# Mutating an antibody against a DUF4365 domain, round by round

The target is a DUF4365 domain-containing protein from Cyanophyceae.

Target sequence: MDSNIQKEEFSYAYIYAIAATTGCAVQRTTTPLDRLGVDLIITGINNQDIIDFPLLYVQVKCTSRQVLTANSLRYPLSVKNYEELRIRDRYPPLILIVVIVPDQVNDWLNQSEAELCLKRCAYWISLAGKAPTQNQETIIVYIPRENIFTANVLKTMMQRITAGERL

Starting antibody Fv, numbered sequentially along each chain: VH: EVQLVESGGGLVKPGGSLRLSCAASGYTLGVAEIHWVRQAPGKGLEWIGYINADEDLTHYNEKFKTRFTISVDKAKNSAYLQMNSLRAEDTAVYYCTREEYQNPKFDYWGQGTLVTVSS VL: DIQMTQSPSSLSASVGDRVTITCRASEDVLNFLAWYQQKPGKVPKLLIYDAKKLQTGVPSRFSGTGSGTDYTLTISSLQPEDVATYFCQQGLLFPETFGQGTKLEIK

All structures and outcomes here are computed predictions, and none comes from an experiment.

## Round 1

Q: What does H:E100S do to the starting design?

A: It scores far below the template, our name for the best design so far. (H: and L: mark the antibody's heavy and light chains; residues without a prefix are the target's.) H:E100, in CDR-H3, has no steady target contact, yet with serine the complex cannot be modelled confidently. The contacts do not explain why.

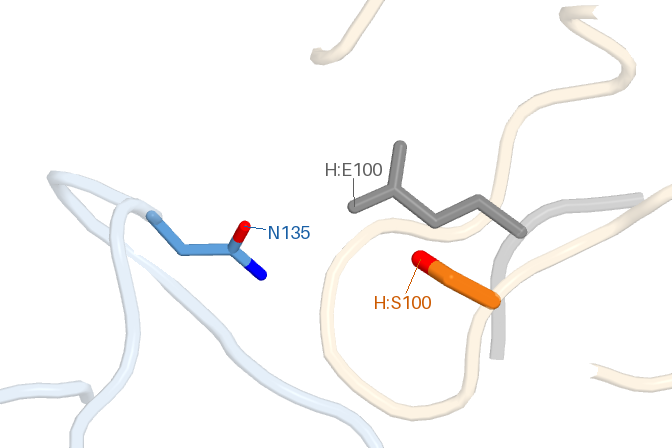
H:E100S near target N135, with the old side chain in gray, the new one in orange and the target in blue. Throughout, dashed lines are the polar contacts of just the one model drawn; the text follows the consensus of the predictions, so the two can differ.

## Round 2

Q: How does L:G91V fare in CDR-L3?

A: This variant lands far below the template. The backbone of L:G91 hydrogen-bonds to R74, while the valine version has no reliable placement on the target. A branched side chain may be hard to fit among the present neighbours.

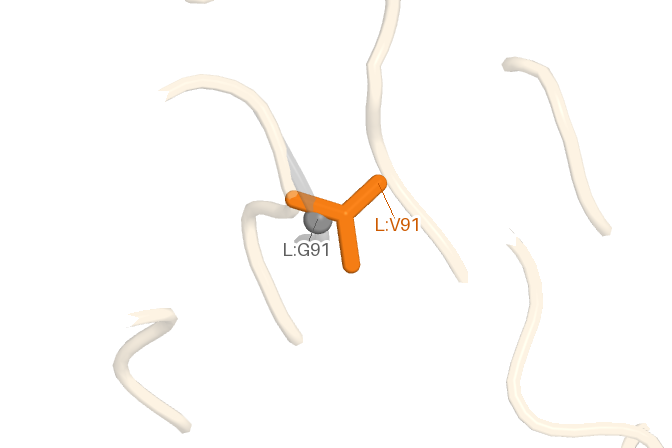
L:G91V, with no target residue close enough to be drawn.

## Round 3

Q: What comes of pairing H:N103D with L:F94W?

A: The pair scores far below the template. Originally H:N103 rests against N135, and L:F94 against T69 and R74. After the change, the binding mode is uncertain. The added charge or the larger ring could be responsible.

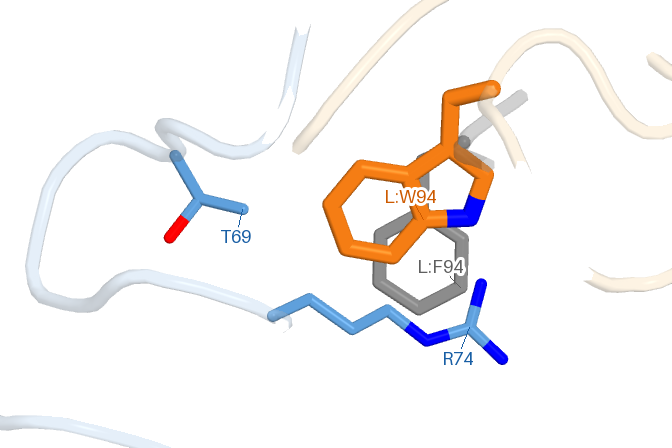
L:F94W beside target T69 and R74.

## Round 4

Q: What about H:T58R with H:E100I?

A: Together they fall far below the template. H:T58, in CDR-H2, has a backbone hydrogen bond to N71, but the variant yields no dependable complex. Both replacements of H:E100 now coincide with that problem, hinting at a role in shaping the loop, although arginine may contribute here.

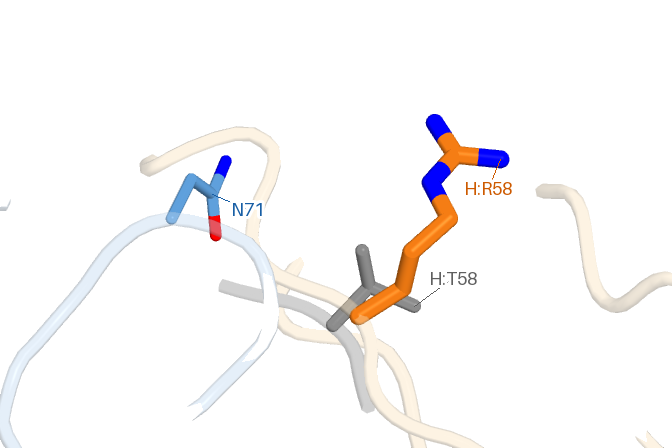
H:T58R beside target N71.

## Round 5

Q: How do H:Y101T, H:P104I and L:F94V do together?

A: The score is far below the template's, and the antibody's position becomes unclear. The original residues cover Y142 (H:Y101), I140 (H:P104), and T69 and R74 (L:F94). Shrinking the aromatics and removing a loop-stiffening proline plausibly costs both surface and shape.

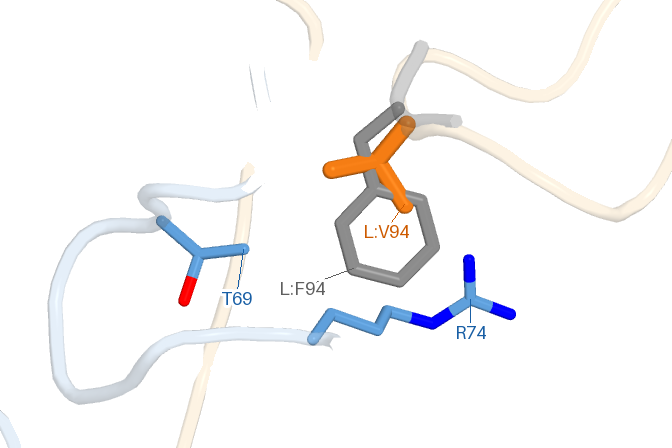
L:F94V near target T69 and R74, with the variant laid onto the earlier design's pose.

## Round 6

Q: What happens with H:E33N in CDR-H1?

A: It scores above the template. Asparagine keeps the hydrogen bond that glutamate makes to Y142. Elsewhere, H:T58 gains a hydrogen bond to N71, the H:Y101 backbone gains one to Y142, and L:E96 forms a salt bridge with R74. The shorter, neutral side chain may let its neighbours settle closer. H:E33N joins the template.

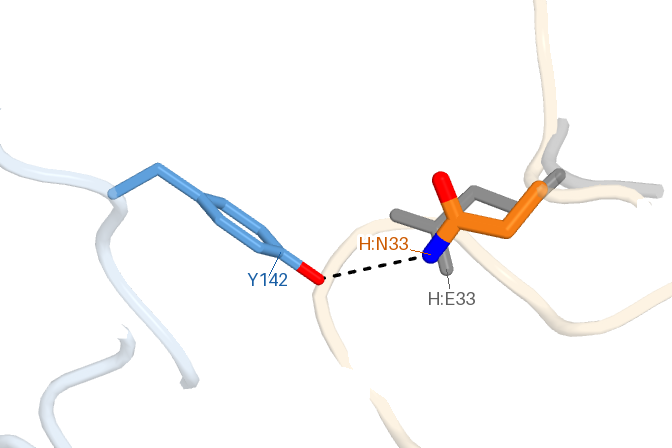
H:E33N beside target Y142.

## Round 7

Q: Where do H:D56E, H:L57F and H:E99A leave the design?

A: They leave it far below the template. Position H:56 goes from grazing N71 to a backbone hydrogen bond with it, and H:F57 lies against Y142 as leucine did. However, alanine gives up the H:E99 salt bridge to R74, and the bonds from H:N33 to Y142 and H:T58 to N71 disappear. These losses probably outweigh the gain.

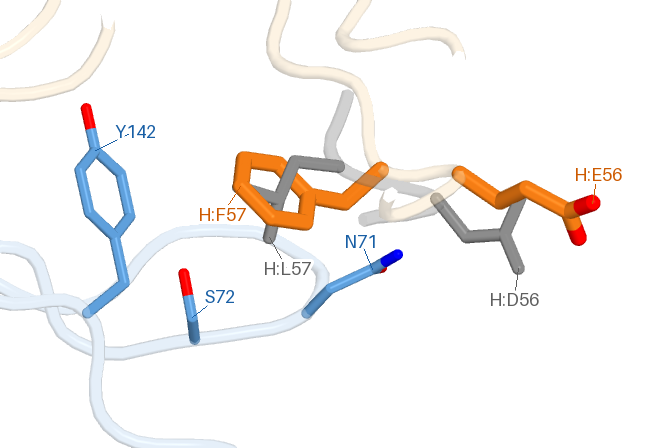
H:L57F and H:D56E near target N71, S72 and Y142.

## Round 8

Q: What is the effect of tyrosines at both L:K53Y and L:F94Y?

A: The variant scores below the template. In CDR-L2, L:Y53 keeps lysine's contact with Q136 and hydrogen-bonds to E137, which also forms a salt bridge with L:K52. L:Y94 stays against T69 and R74 and adds a hydrogen bond to R74, while H:T58 loses one to N71. Added polar contacts evidently do not guarantee stronger predicted binding.

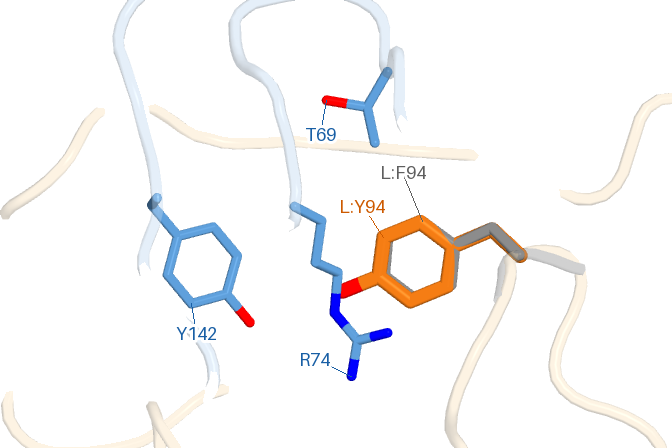
L:F94Y among target T69, R74 and Y142.

## Round 9

Q: How does the combination of H:D56N, L:G91V and L:E96F perform?

A: It comes out above the template. H:N56 makes a backbone hydrogen bond to N71, which aspartate only brushed. L:V91 retains the backbone bond to R74, and L:F96 trades a salt bridge for packing against that arginine, whose flat guanidinium group suits an aromatic ring. L:F32 gains contact with P76, though H:T58 loses its bonds to N71 and H:H59 its bond to the A70 backbone.

Valine at L:91 is tolerated here, unlike in round 2, so its effect seems to depend on the surrounding sequence. No single mutation can claim the gain, and all three are carried forward.

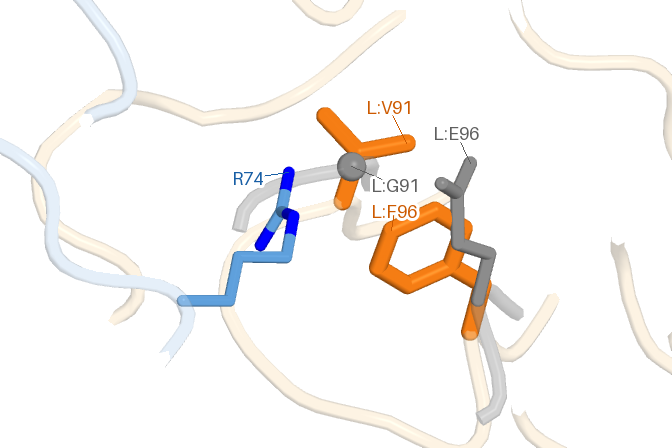
L:G91V and L:E96F around target R74.

## Round 10

Q: What follows from L:L30E plus L:K53Y?

A: The score drops far below the template's. In CDR-L1, position L:30 switches from packing against R65 to a salt bridge with it, and L:E27 and the L:D28 backbone also engage R65. L:Y53 contacts Q136 and E137, which lysine scarcely reaches in this template, and E137 bonds with both L:Y53 and L:K52. These gains do not explain the drop. Perhaps exposed salt bridges are a poor substitute for leucine's nonpolar cover.

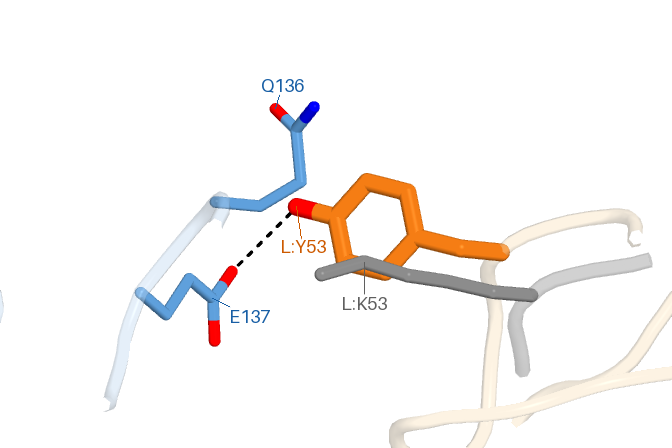
L:K53Y beside target Q136 and E137.

## Round 11

Q: What do H:H59W, H:E99M and H:Q102F do as a set?

A: They score far below the template, with no trustworthy model of the complex. In the template, H:H59 touches T69 and H:E99 pairs with R74. H:Q102 lies along I139, I140 and Y142, hydrogen-bonding to N135 and the I140 backbone. Swapping these polar side chains for bulky hydrophobic ones likely disrupts that fit.

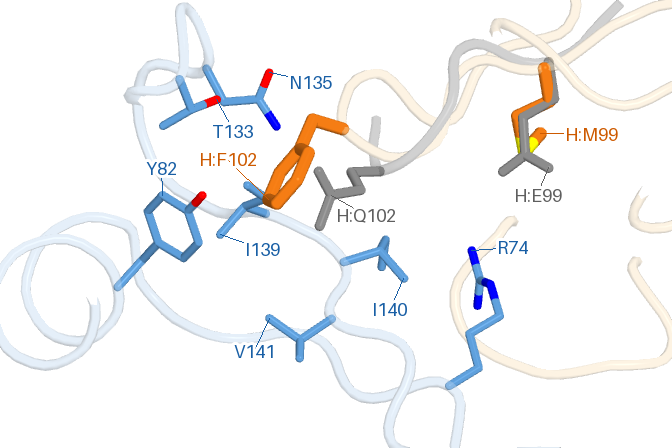
H:Q102F and H:E99M near target R74, N135, I139 and I140, with the variant laid onto the earlier design's pose.

## Round 12

Q: How does L:F94Y do alone?

A: It scores below the template. Tyrosine sits against T69 and R74 just as phenylalanine does, this time without a hydrogen bond, and L:L93 loses contact with R65. Taken with round 8, this suggests the hydroxyl is a liability whether or not it finds a partner.

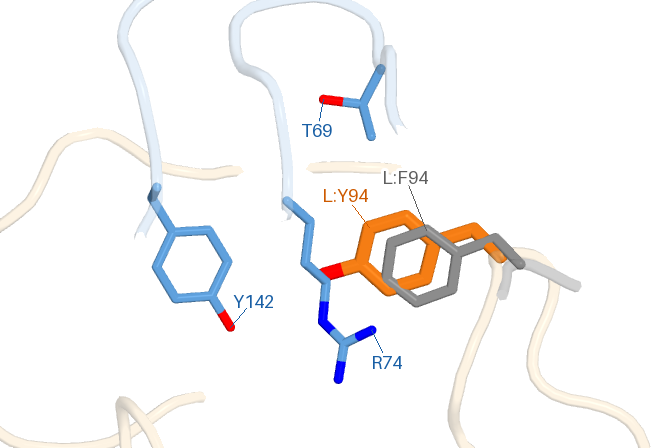
L:F94Y next to target T69, R74 and Y142.

## Round 13

Q: What results from H:N103R, H:F106L and L:K53Y?

A: The variant scores about level with the template, which stays in place. H:R103 keeps asparagine's contact with N135 and adds hydrogen bonds to it and to the Q134 backbone. Position H:106 has no steady contact before or after. L:Y53 and L:K52 again engage E137, and H:N56 gains a hydrogen bond to N71. The H:E99 salt bridge to R74 is lost, possibly offsetting the gains.

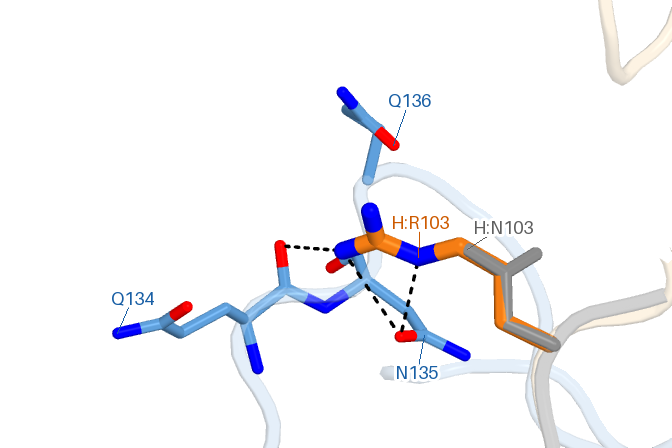
H:N103R beside target Q134, N135 and Q136.

## Round 14

Q: And L:K53Y by itself?

A: Its score is essentially unchanged from the template's, so it is not kept. Tyrosine improves on lysine's glancing contact, lying against Q136 and E137 and hydrogen-bonding to the latter, while L:K52 gains its salt bridge. The neutral result points to L:L30E as the likely cause of the drop in round 10.

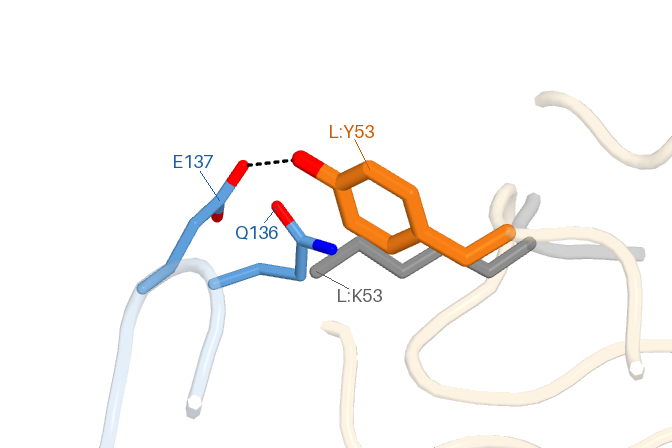
L:K53Y next to target Q136 and E137.

## Round 15

Q: How does the design respond to H:Y50Q, H:Y101D and L:L30G?

A: It scores far below the template and has no well-defined position on the target. Beforehand, H:Y50 skims Y142, H:Y101 presses against it, and L:L30 covers R65. All three mutations remove nonpolar surface, a plausible cause, though their shares cannot be separated.

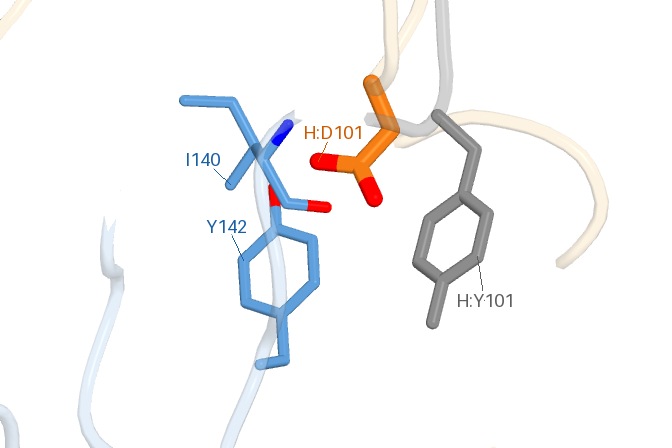
H:Y101D near target I140 and Y142, with the variant laid onto the earlier design's pose.

## Round 16

Q: What about H:T58L alongside H:Q102H?

A: This pair ends up below the template. Like threonine, H:L58 makes only marginal contact around A70 and N71. H:H102 preserves glutamine's hydrogen bonds and its contact with I139, but no longer packs against I140 or Y142. L:L92 and L:L93 pick up P76 and V67. The stiffer ring may follow the target's strand less closely, though H:T58L could also matter.

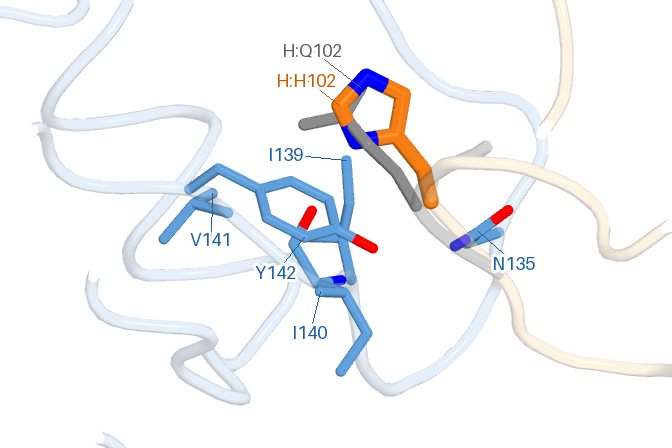
H:Q102H along target N135, I139, I140 and Y142.

## Round 17

Q: What happens when L:F32L accompanies L:K53Y?

A: The pair scores above the template, and both mutations are kept. In CDR-L1, L:F32 touches P76, T138 and I140, whereas leucine touches only T138, and L:L92 takes up contact with P76. L:Y53 again lies against Q136 and hydrogen-bonds to E137, beside the L:K52 salt bridge. Since L:K53Y alone is neutral, the gain appears to need L:F32L, by itself or in concert with the tyrosine. The smaller side chain may let the light-chain loops sit more comfortably.

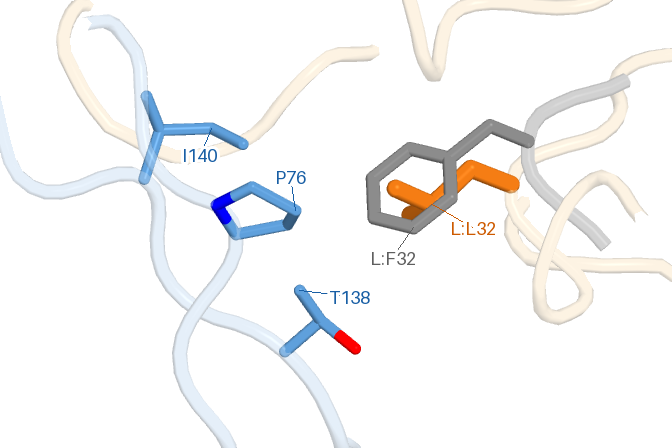
L:F32L near target P76, T138 and I140.

## The final design

The round 17 design is the best overall, carrying H:E33N, H:D56N, L:F32L, L:K53Y, L:G91V and L:E96F. It scores far above the start, and its interface is predicted with confidence.

Final sequence: VH: EVQLVESGGGLVKPGGSLRLSCAASGYTLGVANIHWVRQAPGKGLEWIGYINADENLTHYNEKFKTRFTISVDKAKNSAYLQMNSLRAEDTAVYYCTREEYQNPKFDYWGQGTLVTVSS VL: DIQMTQSPSSLSASVGDRVTITCRASEDVLNLLAWYQQKPGKVPKLLIYDAKYLQTGVPSRFSGTGSGTDYTLTISSLQPEDVATYFCQQVLLFPFTFGQGTKLEIK

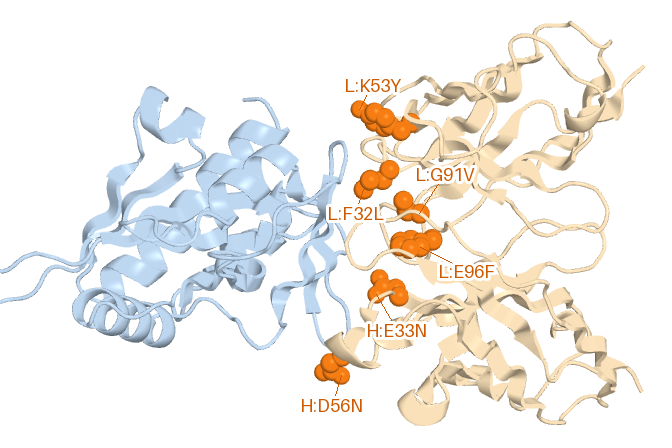
The final complex, with the target in pale blue, the binder in pale orange and side chains that differ from the start as orange spheres.

## What this target wants from a binder

The predictions favor a binder that surrounds R74 and follows the strand from T138 to Y142. At R74, that means phenylalanines at L:94 and L:96, backbone hydrogen bonds from L:91 and L:92, and glutamate at H:99. Along the strand, they favor glutamine at H:102 bonding to the I140 backbone, with H:P104 packed alongside and leucine at L:32 against T138. Y142 is best served by a neutral amide at H:33 and the nonpolar surfaces of H:L57 and H:Y101.

Toward the edges, the favored design keeps leucine at L:30 against R65 and histidine at H:59 against T69. L:K52 and L:Y53 meet E137, although those contacts alone bring no predicted gain.

The predictions argue against replacing H:E100, adding a hydroxyl at L:94, putting an acid at L:30, or using valine at L:91 without accompanying changes. Smaller residues at H:101 and rings at H:102 also look risky, though they appear only in combinations. Throughout, extra hydrogen bonds and salt bridges are a poor guide to predicted affinity, and fit around R74 and the strand seems to matter more.